Designing a helical minibinder against PTS sugar transporter subunit IIA

This site on PTS sugar transporter subunit IIA from Marinococcus posed a problem of mixed chemistry. Leucines, prolines and aromatic rings lay among histidines, asparagines and stretches of loop backbone, so a binder had to cover greasy surface without depriving the neighbouring polar groups of hydrogen-bond partners.

The target sequence was: MKFLPEEMINVQHPVSSPEEAIRAAGDLLEKEKTISSSYIQAMVEAYISQGAYFVLAPGVAVPHARPQDGALESAISFVQLEEPVVFGHSTNDPVTLVFGLSAASNDEHLHILQKLTMLLNDPSTIEHMKKAQNVEDIKKIIQRSGMKK

The starting binder, 67 residues long, was: MSEEELKEYERIKIIGLMAIFANIFGLTLDEAAELQDEFVKEMYSEEERAELRERLKAFLREVRAAQ

Backbone model:
């Protein structure tokens, strides 16, 4: 399991659309070999067909696809967007924080969801992540939340 | 935001995460509710968990009907 390792964190990342934001989060997962390229395409297609239901909190999106779409290892990537992006969610737009989720079929998938749940349910953590200037700021926030990489 | 509003936001986020997980693994409504119960066992009373299970099932029905 790879939960927000430094290599899967991108801060102040410019995008011009929701699809670019999803791909940015997916590119980090693929670069570390936790997903295949087909998984990225599946995440984008899920957004196009099903809309923004994965925008779970004000400013926070969790794009994902199914294990059979190409999940190789359970992982969470993180992209803080340079500018907020409208995904089309009725109450949680615009999005500034994007957590790419790979949930492979293994014993670690419950653990990675528990870690993400703990992170997203802390309003101060979310506010600090929105203000982060670099990867080191994100690493300190993760350390202070009591989560292990 | 009031304390009550913060608690409601927490519940909505939990339901959303469980719905994501249920769709990833193709869980039935009952399987998703059981998973949610495991996640929140130490956070909520039995009465609160019963309410949260029904809210998750209703949400999943809506999401799956729109697909």

All structures and binding effects described here were predicted by computation, and none was measured. The starting design, which served as the first lead, could not be placed reliably on the target.

Round 1 made L17V and F21L in the binder's first helix, and as I read it, the pair was a predicted loss for binding. Both substitutions reduced hydrophobic bulk, but neither design had a dependable pose, so no contacts could explain the result. The starting design remained the current lead.

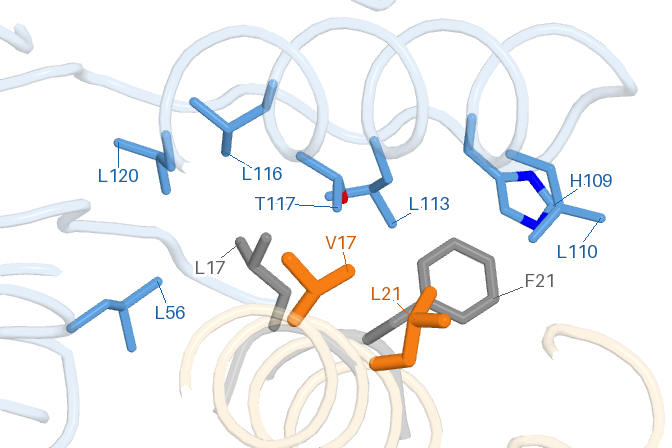
Binder substitutions L17V and F21L near target Leu56, His109, Leu113 and Leu116, with old side chains in gray, new ones in orange and target residues in blue. Dashes in these pictures mark polar contacts in a single prediction; only those that persist from model to model count as bonds in the text.

Round 2 compared F21V and E38D with the current lead, and the computed outcome was negative for binding. The variant gave up a ring in the first helix and shortened an acid in the second. Its placement was still uncertain, leaving the cause open, and it was dropped.

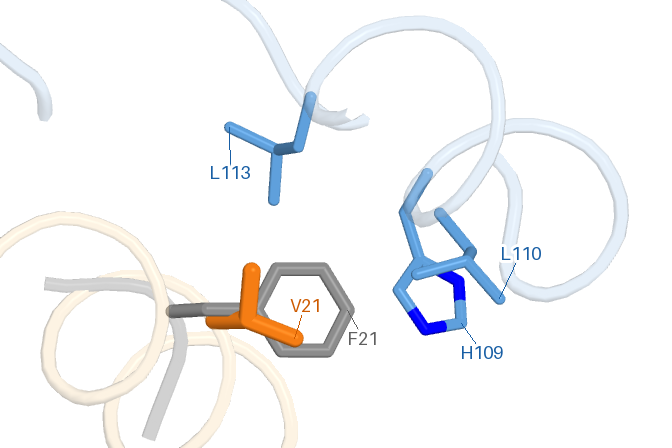
Binder substitution F21V beside target His109, Leu110 and Leu113.

Round 3 set Y9S and L17K against the current lead, and the predicted advantage went to the lead. Trading a ring and a leucine for a small alcohol and a charge may have removed useful nonpolar surface from the first helix, though there was no trustworthy pose to check.

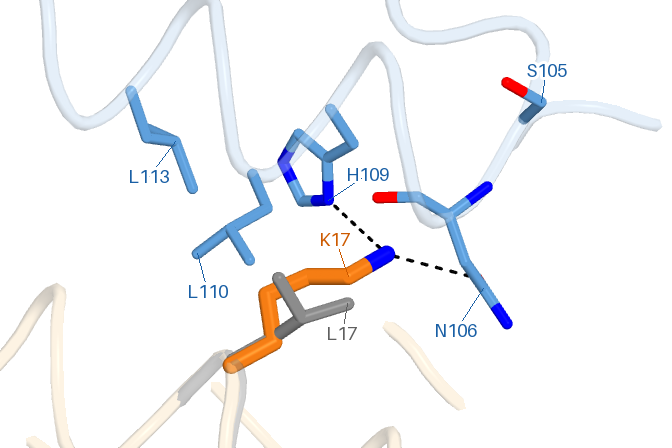
Binder substitution L17K near target Asn106, His109 and Leu110, with the old binder laid onto the new pose.

Round 4 introduced R11K and F25W, which I took as a predicted gain for binding. The binder now had a defined pose, with its Trp25 resting against target Pro67 and Ser105, while its Lys11, earlier in the same helix, found no consistent partner. A broad indole suits a proline ring and could have anchored the helix on these loops, although the substitutions were not tested separately. Both were carried forward.

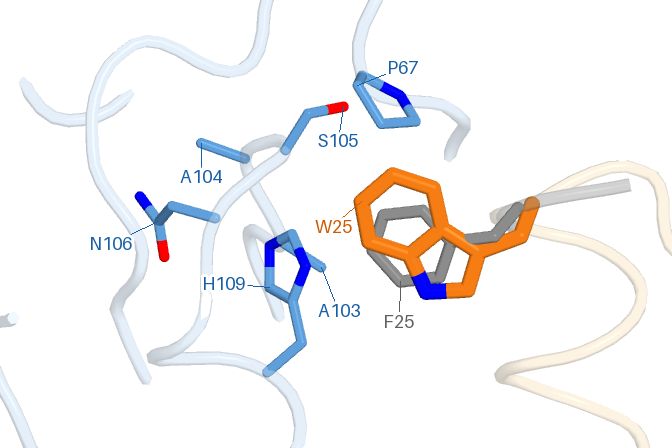
Binder substitution F25W among target Pro67, Ala103, Ser105 and His109.

Round 5 tested Y9F and I20G, with a strongly negative computed outcome. In the current lead, binder Tyr9 hydrogen-bonded to the backbone of target Leu120 and lay against Asn121 and Pro123, while binder Ile20 sat among target Tyr53, Phe54, Leu56, Val62 and His64. The variant lost its defined pose and was discarded. Phenylalanine lacks the hydroxyl, and glycine both removes packing surface and loosens a helix, so either could have been responsible.

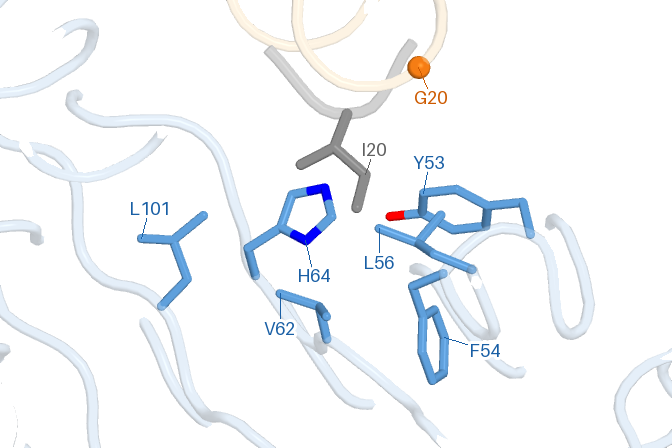
Binder substitution I20G among target Tyr53, Phe54, Val62 and His64.

Round 6 matched I20Y and A66I against the current lead, and the prediction favored the lead. Binder Ala66, in the third helix, had only grazed target Ser49 and Gln50. The variant could not be placed reliably, and I suspected that tyrosine was too large for the space binder Ile20 had filled.

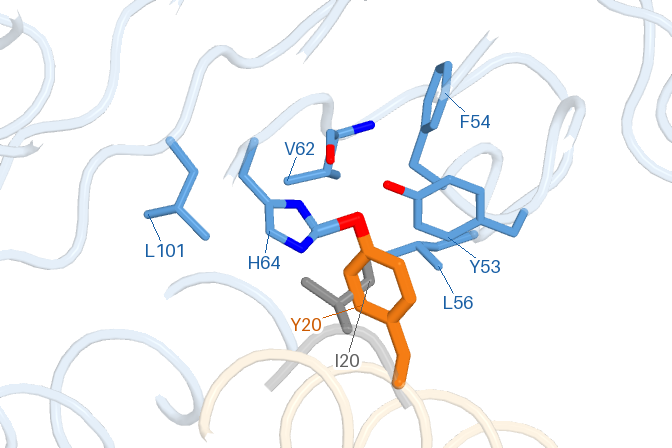
Binder substitution I20Y with target Tyr53, Phe54, His64 and Leu101.

Round 7 brought Y9M and L17Y, to my eye a large predicted loss. Binder Leu17 had nestled among target Leu56, Leu113, Leu116, Thr117 and Leu120, a largely aliphatic patch. A phenol may have crowded it, and methionine could not reproduce the hydrogen bond of binder Tyr9. No clear pose survived, and the lead stood.

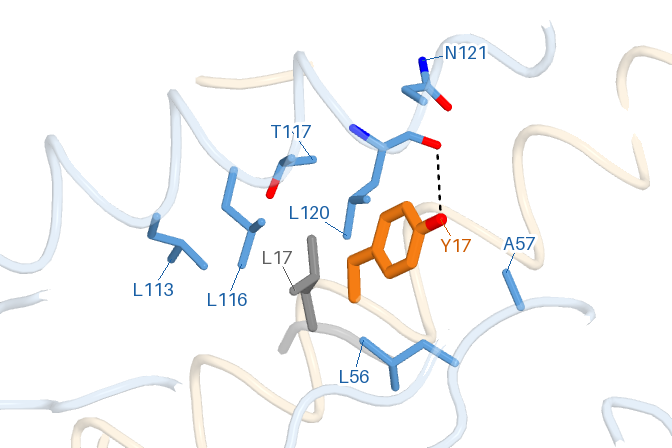
Binder substitution L17Y facing target Leu56, Leu113, Leu116, Thr117 and Leu120.

Round 8 combined N23G and I24T, and the computed result was sharply negative. Binder Asn23 had hydrogen-bonded to target Tyr53, and binder Ile24 had covered target His64, Pro67 and Ala103. Removing the amide while making its neighbour smaller and more polar plausibly undermined this turn of helix. The variant had no settled placement and was set aside.

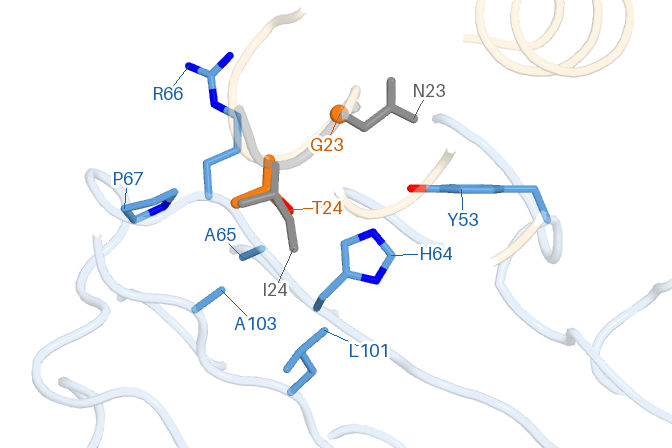
Binder substitutions N23G and I24T near target Tyr53, His64, Pro67 and Ala103, with the variant laid onto the earlier design's pose.

Round 9 put K13V and A66R against the current lead, and the predicted advantage went to the variant by a wide margin. Binder Lys13 had stretched across target Leu56, Ala57, Leu120 and Asn121, whereas valine met only Leu120 and Asn121. Binder Arg66 merely brushed target Ser49, Gln50 and Ala52. Elsewhere, binder Met1 and Leu6 gained target Pro123, though some packing was lost, including that of binder Trp25 on target Pro67. Taking a charge off a mostly nonpolar patch seemed a likely benefit, but the credit could not be divided. The variant became the current lead.

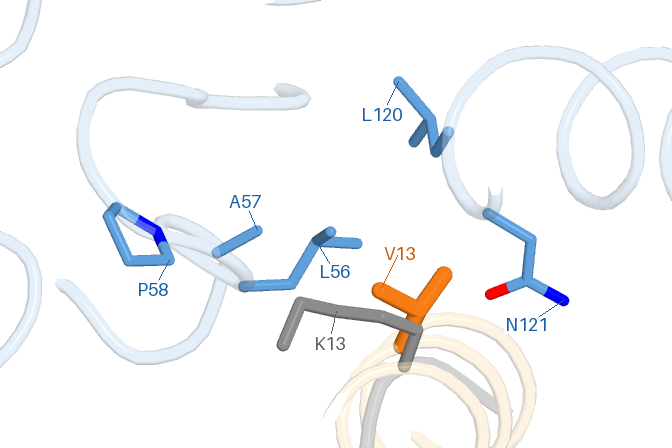
Binder substitution K13V beside target Leu56, Ala57, Leu120 and Asn121.

Round 10 made F21K and I24N, which I read as a heavy loss in predicted binding. Binder Phe21 had lain against target Leu101, Ile112, Leu113 and Leu116, and binder Ile24 against target His64, Pro67, Leu101 and Ala103. Burying a charge and an amide there probably cost too much in lost hydration. The pose became uncertain, and neither substitution was kept.

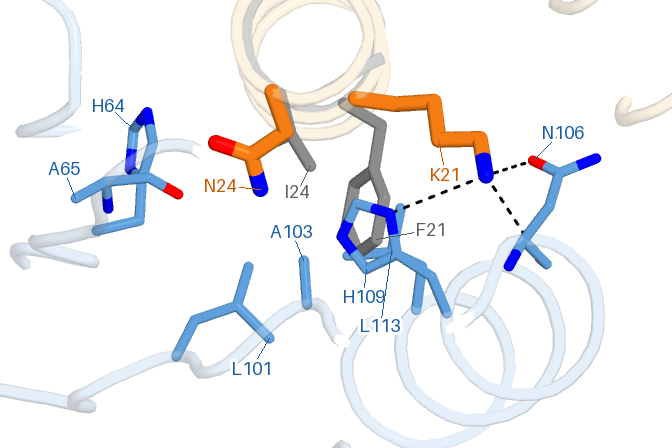
Binder substitutions F21K and I24N among target His64, Leu101, His109 and Leu113.

Round 11 tried E10Q and F21Y, and the computed outcome was strongly positive. Binder Glu10 had simply leaned on target Asn121, and glutamine, which can donate a hydrogen bond, added one to that residue's backbone. Binder Tyr21 kept target Leu113 but exchanged the phenylalanine's other partners for Asn106, His109 and Leu110, bonding to the Asn106 backbone. Binder Trp25 also regained target Pro67. Each substitution supplied a donor with little change in size, which may explain their joint effect, and both entered the current lead.

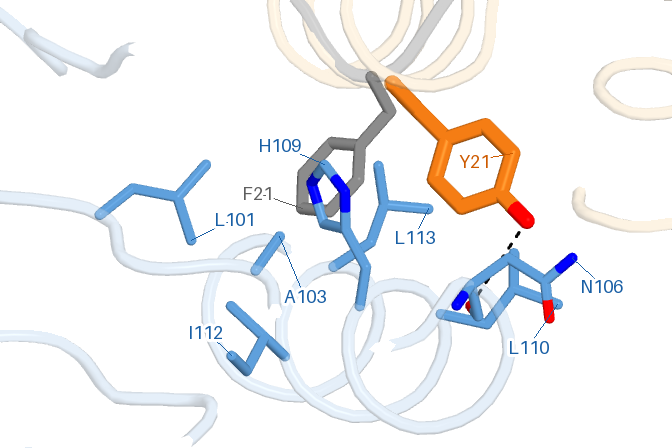
Binder substitution F21Y with target Leu101, Asn106, His109, Leu110 and Leu113.

Round 12 weighed I24T and V63I against the current lead, and the lead held the predicted advantage. Binder Thr24 retained target Pro67 and His109 but let go of His64 and Ala103, and binder Tyr21 lost its backbone bond. In the third helix, binder Ile63 kept target Tyr53 and added Gln50, apparently too little to offset the thinner packing at position 24.

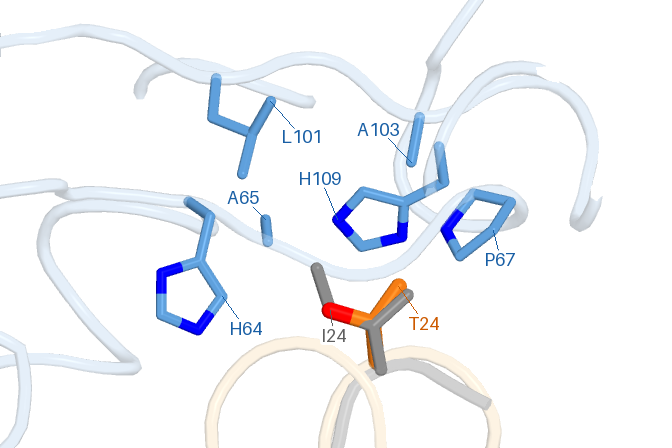
Binder substitution I24T against target His64, Pro67, Ala103 and His109.

Round 13 introduced V13W and R66S, in my reading a large predicted loss. Binder Val13 had only skimmed target Ala57 and Leu120, while tryptophan pressed on both and reached Leu56, Val60, Val62 and Phe99. Yet binder Tyr9 lost its backbone bond and binder Ile20 left target Tyr53 and Phe54, as though the indole had displaced the helix. Serine also gave up the hydrogen bond that binder Arg66 by then made to the backbone of target Gln50. The lead was unchanged.

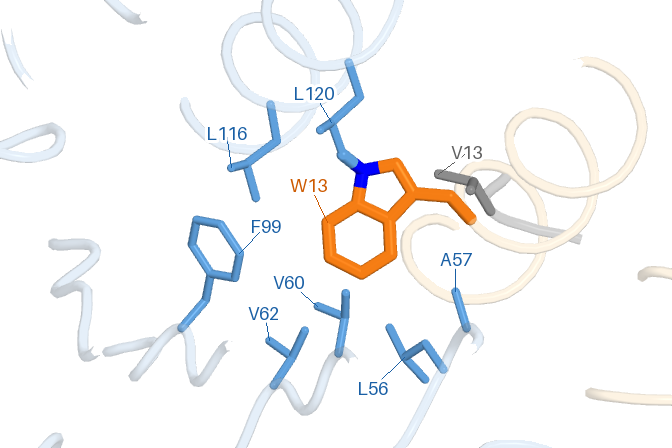
Binder substitution V13W among target Leu56, Val60, Val62, Phe99 and Leu120.

Round 14 paired the reversion Q10E with V63M, and the computed outcome was strongly negative, so neither was retained. Binder Glu10 hardly reached target Asn121 and made no backbone bond, while binder Met63 lost the valine's contact with target Tyr53. Binder Tyr9 switched its bond from the backbone of target Leu120 to that of Pro58. This fitted a need for a donor at position 10, though the methionine may have shared the blame.

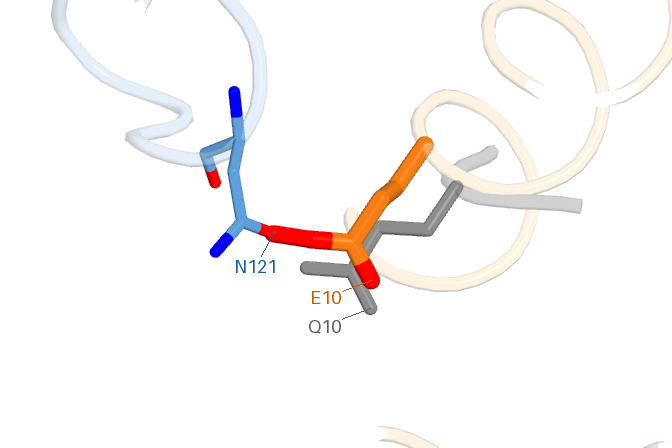
Binder substitution Q10E next to target Asn121.

Round 15 ran I12M and M18W against the current lead, and predicted binding favored the lead. In the first helix, Ile12 had scarcely met target Leu56, whereas methionine lay on target Ala57 and Pro58. Binder Trp18 added target Leu110 to the old contact with Leu113. However, binder Tyr9 again moved from target Leu120 to Pro58, and binder Met1 left target Pro123, suggesting that the extra bulk disturbed the seating of the helix.

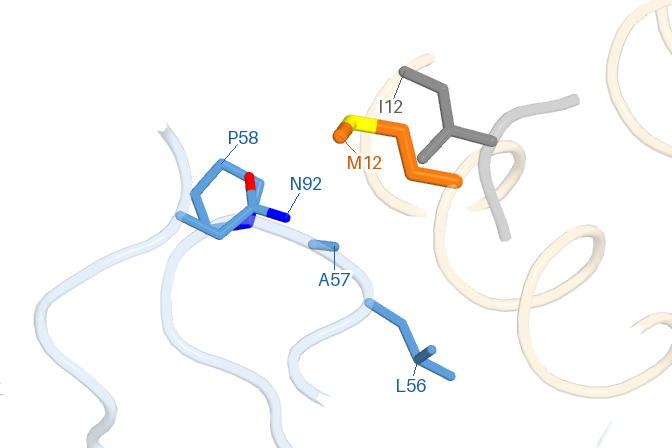
Binder substitution I12M near target Leu56, Ala57 and Pro58.

Round 16 made L17V and V63I, which I saw as a predicted loss. Binder Leu17 had reached target Leu56, Leu116 and Thr117, but valine met only Leu113, while binder Ile63 kept the existing contact with target Tyr53. Binder Tyr21 also came away from target Asn106. Valine was probably too short for the leucine patch, and the variant was dropped.

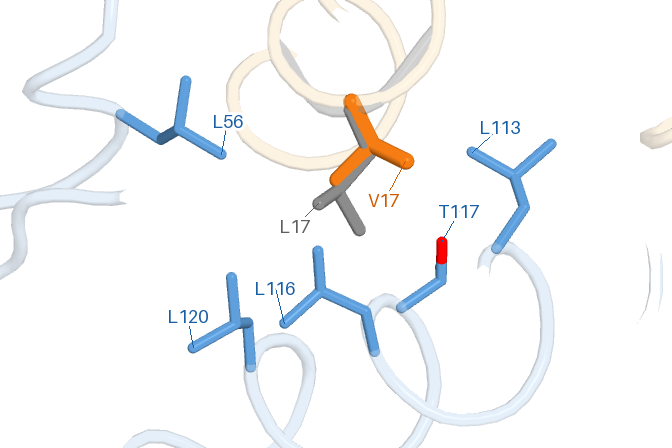
Binder substitution L17V facing target Leu56, Leu113, Leu116 and Thr117.

The best design overall came from round 11 and carried E10Q, R11K, K13V, F21Y, F25W and A66R. It was predicted to bind far better than the start, with a confidently modelled interface.

Its sequence was: MSEEELKEYQKIVIIGLMAIYANIWGLTLDEAAELQDEFVKEMYSEEERAELRERLKAFLREVRARQ

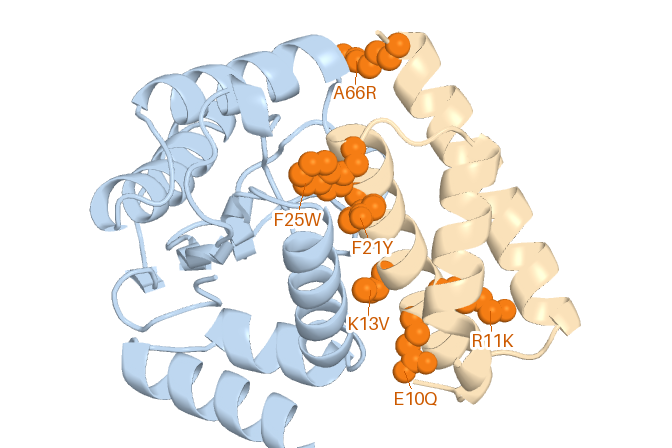
The whole final complex, with the target in pale blue, the binder in pale orange and the side chains that differ from the start as orange spheres.

Taken together, the predictions favored a first helix with fitted aliphatic side chains at binder Leu17, Ile20 and Ile24, and a broad ring at Trp25 against target Pro67 and the loop around Ser105. Around that core they favored hydrogen-bond donors, with binder Tyr9, Gln10, Tyr21 and Arg66 reaching the backbones of target Leu120, Asn121, Asn106 and Gln50, respectively. In support, binder Asn23, Phe59 and Val63 gathered around target Tyr53, and binder Leu35 and Phe39 covered target Leu110 and Leu113.

Because substitutions came in pairs, preferences at single positions remained inferences. Within that limit, the predictions favored a small nonpolar residue at binder position 13, and argued against shrinking or charging the core, placing tyrosine at 17 or 20, or adding bulk at 12, 13 or 18, where new packing came with the loss of an established backbone hydrogen bond.